Interviewer: The target is a putative bacterial tRNA (cytidine(34)-2'-O)-methyltransferase: MPLNIVLVEPEIPQNTGNIVRTCAATGSRLHLVRPLGFSVEDKYLKRSGLDYWNLVDITYYDSFDELREKYKDGLFYYATTKAKKTHSDVEYKDNTFIVFGKETKGLPESLLNANKEYCIRIPMVDIEAARSLNLANSVSIVVYEGLRQLKYPNMR

The starting antibody Fv, numbered sequentially along each chain, is: VH: QVQLQQSGPRLVRPSQTLSLTCAISGDSITNPKSEWSWIRQSPSRGLEWLGRTEYEGSFTNEYAVSVKSRITVNPDTSRNQFTLQLNSVTPEDTALYYCARLHVDDSGVLSEYWGQGTLVTVSS VL: QSALTQPASVSGSPGQSITISCTGTSSDKEYERSVTWYQQHPDKAPKVLLYYNIFRPSGVSSRFSGSKSGNTASLTISGLQAEDQADYHCSSDLPDEGDVFGGGTKLTVL

Here is the predicted structure of the unmutated complex.
């Protein structure tokens, strides 16, 4: 069934609003781990997510550990520029969780080190000026690779 | 380079309308990533946002509750400028008035430019 | 009278770190207001130091940093310098009120 997108402490409302639109278009669930760097009533969040916010199953958590405990048997991948495996080198299944970090620092080193086998990276040219992607773009790329493997269920 | 040039009278009598203009260069008033605001500053109340206009297919305006009944912000696409009209002024409207441009790109990166300021005195 | 409360003044010596607070009057566990910080030198327009609580615009020194916990945002200036002597304002986009500024904080460098 759906993929699960996890944003850990997102900081920029436009990125989250754009991700809500992606989740609506793909039937994906969205999981937001506090603290958020913005209000859910933020005008830029509403502007970017406007008509789509109510179409998406959105759940809030006070910590990543809370989410992880709730889904302790789940399959989790962790997006980082530091991974050896690419986002296409792993197998995506129904209800897979894909975890993204905050815009300024990504995911905590302790989390990545504890889950090295499940870290994934989007391949990019090796140029310092292009060393990271916008969060919303990164989510779209990984979600659509997962959907490609699942053969776009219920999608046209 | 974005620049904002303010113009308008510096003395207004009570009960009249305060009218100021902000001319824009280096950006367009119809840029959907830009917001155009009026802010004022006085010793007694500090900084006060008054209102803004922005373009997303058409212009939409938002006004501060404290002045909502008396304020109009008018964009002018042909002159690439926007104006402040504040009706029925009192001496409490005496302040340094600024226009400002807030630009936020698709990634949420912010830049903000303010005009030079216009000190408006409301006095009989 | 502002919905955002700042101390009226703070002081520090060169090289020290100082922190200026900005506290909202309402608290909502689901609500996290983003705060913008401004620096204003005498006879000049305010300049953005931080937006979305923590992000610095291009050209702003890394000596300026921000944080937020609950309804209180903080601006920290490390390695205090004479040119940091200025007024500092916080602002936030509040429901039903639009943009609101705090009362401002005068920083004196001793």
């Amino acid at each position: 069934m759906p993929l699960n997108i996890v944003l850990v402490e997102p900081e920029i409302p436009q990125n989250t609003g754009n991700i809500v639109r992606t989740c609506a278009a793909t039937g994906s669930r969205l999981h937001l781990v506090r603290p958020l760097g913005f209000s859910v009533e933020d005008k830029y969040l509403k502007r970017s997510g406007l008509d789509y916010w109510n179409l998406v199953d959105i759940t809030y958590y006070d910590s990543f550990d809370e989410l992880r405990e709730k889904y302790k048997d789940g399959l989790f991948y962790y997006a980082t520029t530091k991974a050896k495996k690419t986002h296409s080198d792993v197998e995506y299944k129904d209800n897979t969780f894909i975890v993204f970090g905050k815009e300024t620092k990504g995911l905590p080193e302790s989390l990545l080190n504890a889950n090295k086998e499940y870290c994934i990276r989007i391949p990019m040219v090796d140029i310092e000026a292009a060393r990271s992607l916008n969060l919303a773009n990164s989510v779209s790329i990984v979600v659509y690779e997962g959907l490609r493997q699942l053969k776009y269920p219920n999608m046209r | 380079q974005v620049q904002l040039q303010q113009s308008g009278p510096r003395l207004v009598r009570p009960s009249q309308t305060l009218s100021l203009t902000c001319a824009i260069s280096g950006d367009s008033i119809t840029n959907p990533k830009s917001e155009w605001s009026w802010i004022r500053q006085s010793p007694s109340r500090g900084l006060e946002w008054l209102g803004r206009t922005e373009y997303e297919g058409s212009f939409t305006n938002e006004y501060a509750v404290s002045v909502k009944s008396r304020i109009t912000v008018n964009p002018d696409t042909s002159r690439n400028q926007f104006t402040l009209q504040l009706n029925s002024v009192t001496p409490e409207d005496t302040a340094l008035y600024y226009c400002a441009r807030l630009h936020v790109d698709d990634s949420g990166v912010l830049s903000e430019y303010w005009g030079q300021g216009t000190l408006v005195t409301v006095s009989s | 009278q502002s919905a955002l409360t700042q101390p009226a003044s703070v002081s520090g010596s060169p090289g020290q770190s100082i922190t200026i607070s900005c506290t909202g009057t309402s608290s909502d566990k689901e609500y996290e207001r983003s705060v913008t910080w401004y620096q204003q030198h005498p006879d000049k327009a305010p300049k953005v130091l931080l937006y979305y609580n923590i992000f610095r615009p291009s050209g702003v020194s890394s000596r300026f940093s921000g944080s937020k916990s609950g309804n209180t945002a903080s601006l920290t200036i490390s390695g205090l310098q004479a040119e940091d002597q200025a007024d500092y304002h916080c602002s936030s986009d509040l429901p039903d009120e639009g943009d609101v500024f705090g009362g401002g904080t005068k920083l004196t460098v001793l």

Designer: All structures and binding effects here are computed rather than measured, so they may be mistaken.

Interviewer: The first trial is heavy-chain E56R, where the CDR-H2 glutamate grazes target Arg47. What happens?

Designer: The modelled interface improves, and this becomes the parent, the design to beat. Arginine lies against Arg47 despite their like charges, so added contact may matter more than charge here.

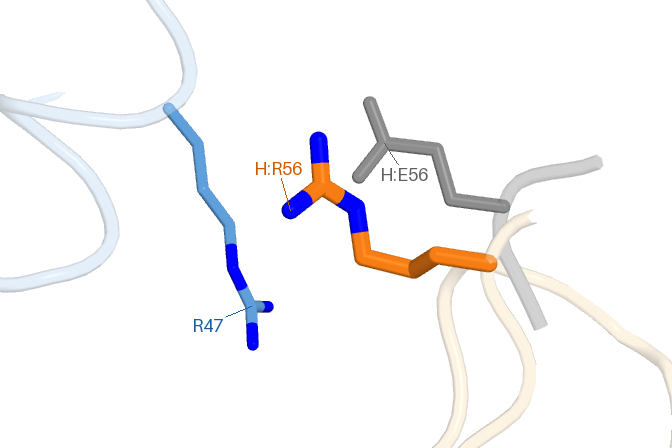
Heavy-chain E56R beside target Arg47, with the old side chain gray, the new one orange and the target blue. The close-ups each come from a single predicted structure, whose polar contacts are dashed; only those that persist from model to model count as bonds in the text.

Interviewer: Light-chain Glu32, in CDR-L1, shares a backbone hydrogen bond with target Ser39. What does E32N do?

Designer: Predicted binding is essentially unchanged, so the parent stays. Asparagine keeps the bond, which needs no side-chain atoms.

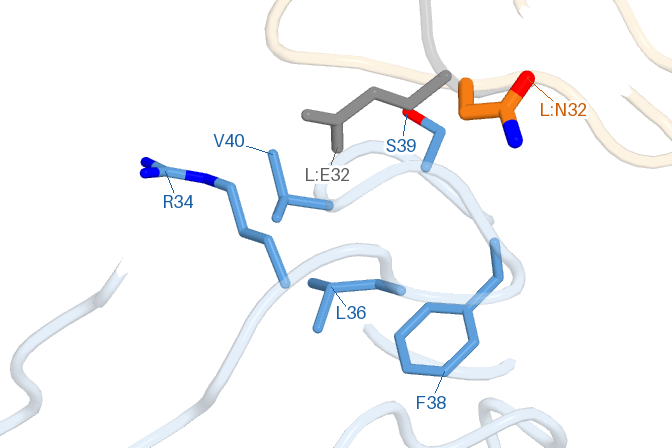
Light-chain E32N near target Phe38, Ser39 and Val40.

Interviewer: And heavy-chain R56Q, replacing the arginine against target Arg47?

Designer: It is computed to be about neutral, and arginine stays. Glutamine also rests on Arg47, suggesting that positive charge is unnecessary here.

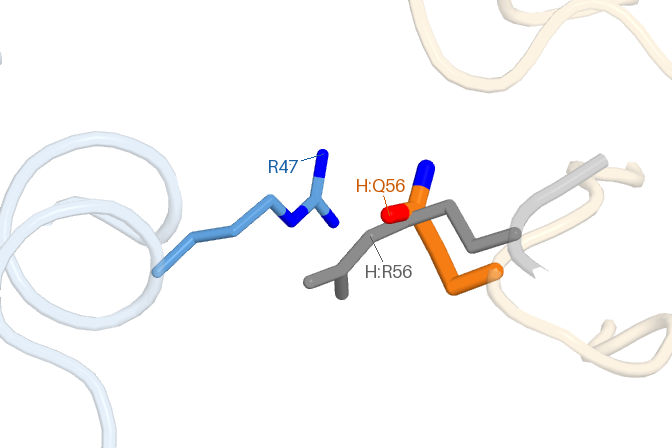
Heavy-chain R56Q beside target Arg47.

Interviewer: Heavy-chain Arg52, in CDR-H2, sits near another positive residue, target Lys43. How does R52W fare?

Designer: It is predicted to bind far worse and is dropped. No reliable complex emerges, so poor accommodation of the broad indole ring is only a guess.

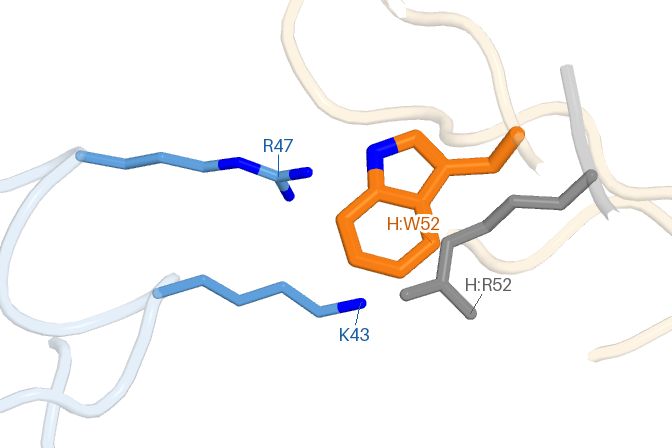
Heavy-chain R52W near target Lys43 and Arg47.

Interviewer: Heavy-chain Glu35, in CDR-H1, forms salt bridges with target Lys43 and Arg47, and both touches and hydrogen-bonds to Tyr44. What about E35G?

Designer: The modelled interface deteriorates sharply, so glutamate stays. The binding geometry is uncertain, but glycine has no side chain to supply those interactions, which probably explains the loss.

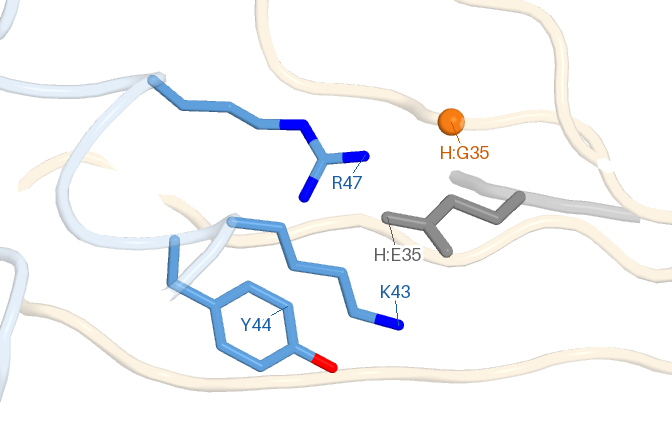
Heavy-chain E35G with target Lys43, Tyr44 and Arg47.

Interviewer: Heavy-chain G108H changes a CDR-H3 glycine that skims target Ile12 and Gln14. The result?

Designer: It is expected to reduce affinity greatly and is discarded. The antibody cannot be placed with confidence. Histidine may lack room, or the loop may need glycine's flexibility.

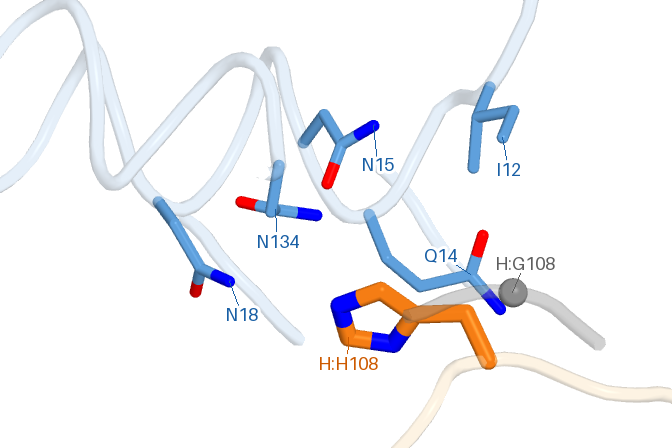
Heavy-chain G108H near target Ile12, Gln14 and Asn134.

Interviewer: Light-chain Tyr52, in CDR-L2, rests on target Pro13. What follows from Y52H?

Designer: Predicted binding is greatly reduced, and tyrosine stays. The new contacts are unclear, but a smaller, more polar ring plausibly covers proline less well.

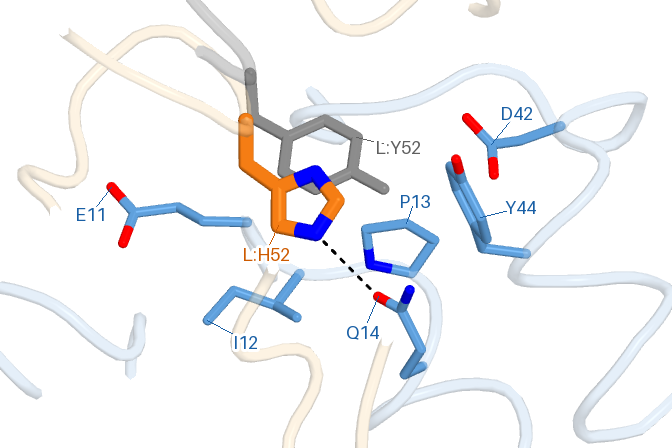
Light-chain Y52H near target Ile12, Pro13 and Gln14.

Interviewer: Light-chain Arg33, in CDR-L1, lies against target Ser39. What does R33Q do?

Designer: It is predicted to bind better and becomes the parent. Glutamine only brushes Ser39, so the contacts don't explain the gain.

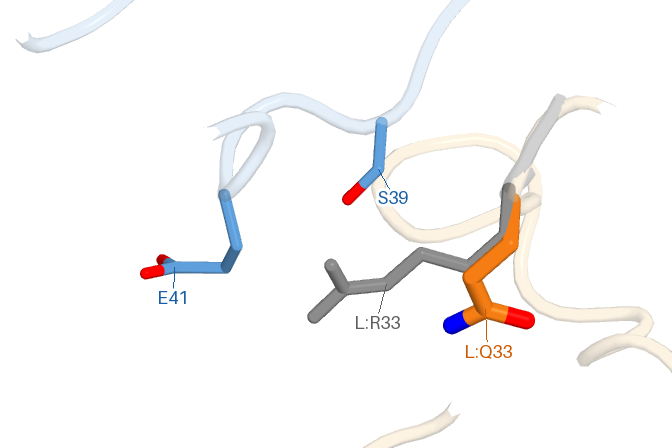
Light-chain R33Q beside target Ser39 and Glu41.

Interviewer: In this parent, heavy-chain Glu35 pairs with target Lys43 and hydrogen-bonds to Tyr44. How about E35Q?

Designer: That is computed to be highly unfavorable and is rejected. No dependable arrangement is found. Glutamine retains the size but cannot form a salt bridge, which suggests that the negative charge matters.

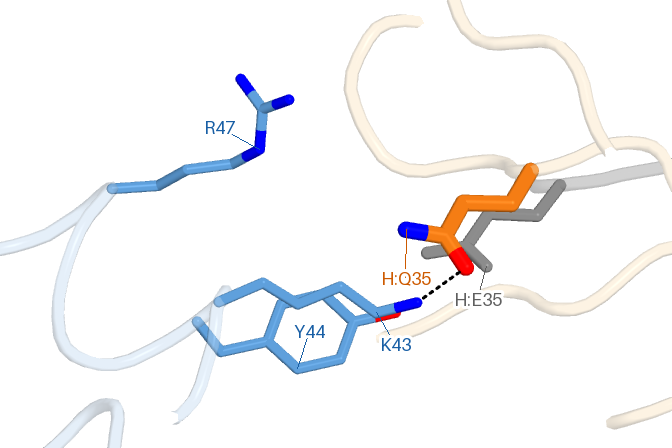
Heavy-chain E35Q with target Lys43, Tyr44 and Arg47.

Interviewer: And heavy-chain L102V, at a CDR-H3 leucine that just reaches target Tyr44?

Designer: Predicted binding hardly moves, so the parent stands. Valine's contact is similarly faint, suggesting a minor role. Elsewhere, light-chain Tyr52 gains contact with target Asp42, while light-chain Glu30 loses its bonds to target Arg34 and Val40.

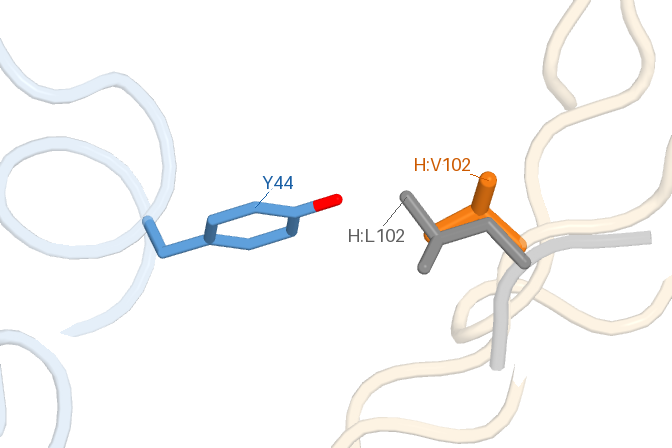
Heavy-chain L102V beside target Tyr44.

Interviewer: What does heavy-chain R52W do in the current parent, where the arginine still neighbors target Lys43?

Designer: The modelled interface deteriorates, less severely than before, and arginine stays. Tryptophan scarcely meets Lys43, so it seems to add bulk without a useful interaction of its own.

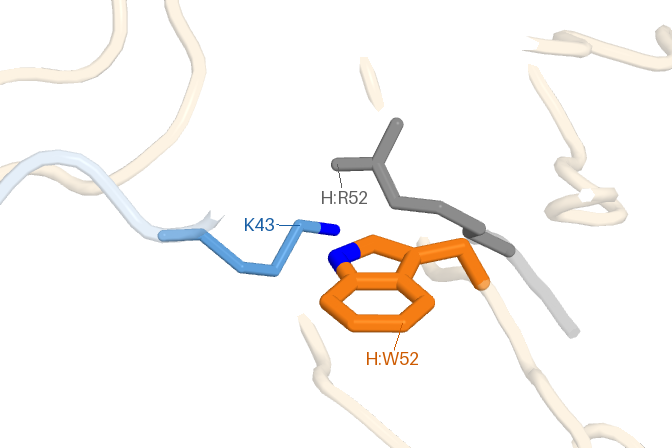
Heavy-chain R52W beside target Lys43.

Interviewer: Heavy-chain K33D/L110F changes residues in CDR-H1 and CDR-H3, neither in steady contact with the target. What happens?

Designer: The pair is expected to enhance affinity and is carried forward. The aspartate makes no lasting contact, and the phenylalanine grazes target Tyr44. Light-chain Tyr52 and Asn53 gain hydrogen bonds to target Gln14 and the Gly37 backbone, respectively. The benefit may be indirect, and neither substitution can be credited alone.

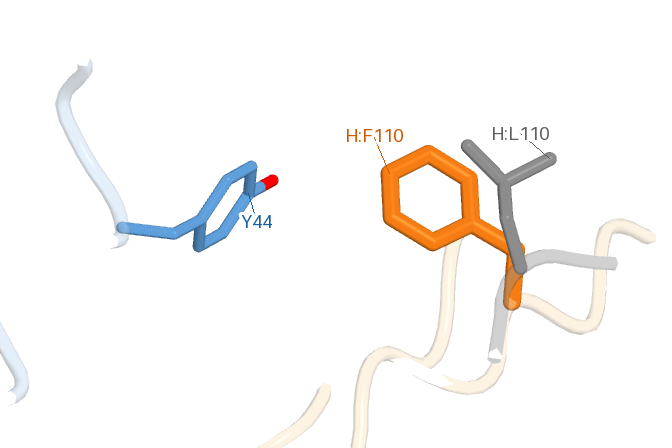
Heavy-chain L110F beside target Tyr44.

Interviewer: What about heavy-chain R56Q/V104F? The arginine lies against target Arg47, and the CDR-H3 valine against target Tyr44.

Designer: Predicted binding is reduced, so neither is kept. Both contacts persist, and phenylalanine also reaches target Gln14. However, heavy-chain Glu35 loses its Arg47 salt bridge and Tyr44 packing, and light-chain Tyr52 loses its Gln14 hydrogen bond. Since R56Q was neutral earlier, the larger ring may be responsible, though no trial isolates it.

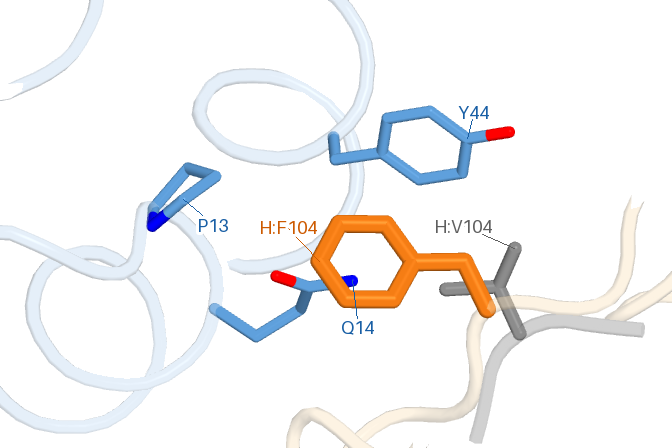
Heavy-chain V104F with target Pro13, Gln14 and Tyr44.

Interviewer: How does heavy-chain R52Y fare, replacing the arginine near target Lys43?

Designer: It is predicted to bind about as well, and the parent stays. Tyrosine hydrogen-bonds to Lys43, but heavy-chain Glu54 loses its salt bridge to that lysine, and heavy-chain Glu35 its packing against target Tyr44. These changes may cancel out.

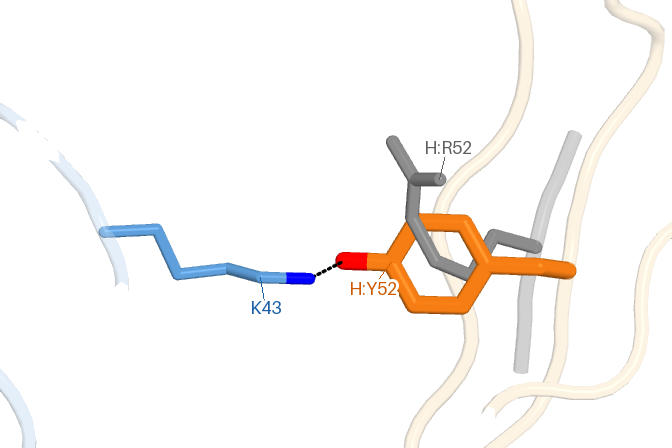
Heavy-chain R52Y beside target Lys43.

Interviewer: And D105I/F55I? Heavy-chain Asp105 brushes target Gln14, while light-chain Phe55, in CDR-L2, covers target Glu11, Ile12 and Thr104.

Designer: The modelled interface deteriorates greatly, and the pair is dropped. Heavy-chain Ile105 has no stable contact, and light-chain Ile55 retains only Ile12. Light-chain hydrogen bonds to target Val40 and Gln14 also disappear. Losing the broad aromatic face may contribute, but the two effects cannot be separated.

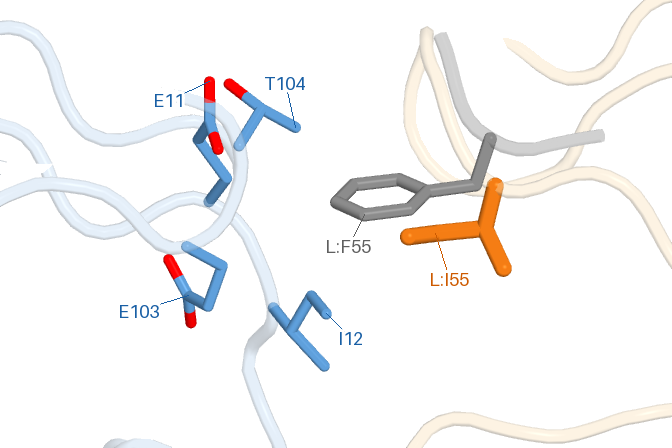
Light-chain F55I near target Glu11, Ile12 and Thr104.

Interviewer: Which design comes out best overall?

Designer: The one with heavy-chain K33D/E56R/L110F and light-chain R33Q. It has a confidently modelled interface and is predicted to bind far better than the start. Its sequence is: VH: QVQLQQSGPRLVRPSQTLSLTCAISGDSITNPDSEWSWIRQSPSRGLEWLGRTEYRGSFTNEYAVSVKSRITVNPDTSRNQFTLQLNSVTPEDTALYYCARLHVDDSGVFSEYWGQGTLVTVSS VL: QSALTQPASVSGSPGQSITISCTGTSSDKEYEQSVTWYQQHPDKAPKVLLYYNIFRPSGVSSRFSGSKSGNTASLTISGLQAEDQADYHCSSDLPDEGDVFGGGTKLTVL

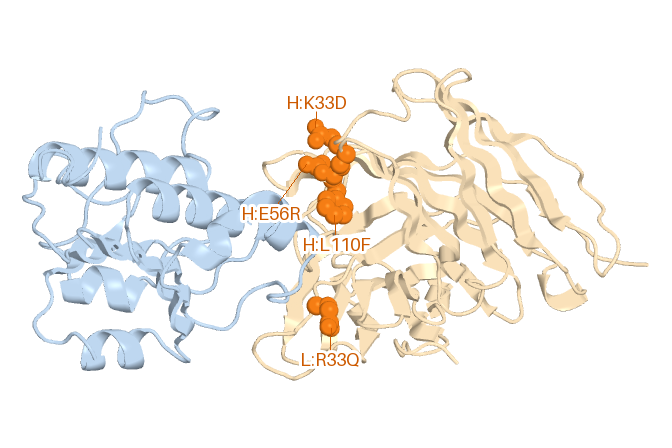
The final complex, with the target pale blue, the binder pale orange and side chains that differ from the start as orange spheres.

Interviewer: What does this target want from a binder?

Designer: The predictions favor acidic side chains facing target Lys43 and Arg47, supplied by heavy-chain Glu35 and Glu54. Nearby, heavy-chain position 56 does better with arginine or glutamine against Arg47, and heavy-chain position 52 accepts arginine or tyrosine. Heavy-chain Val104 offers target Tyr44 a compact hydrophobic contact.

They also favor keeping the aromatic light-chain Tyr52 and Phe55 over target Glu11 to Gln14. Light-chain Glu30 and Glu32 hold target Val40 and Ser39 through backbone bonds, and glutamine is preferred to arginine at light-chain position 33.

The changes to avoid, on these predictions, are removing the charge of heavy-chain Glu35, placing tryptophan at heavy-chain position 52, and putting histidine in place of heavy-chain Gly108 or light-chain Tyr52. Enlarging heavy-chain Val104 or replacing heavy-chain Asp105 or light-chain Phe55 also looks risky, though that evidence comes only from paired substitutions.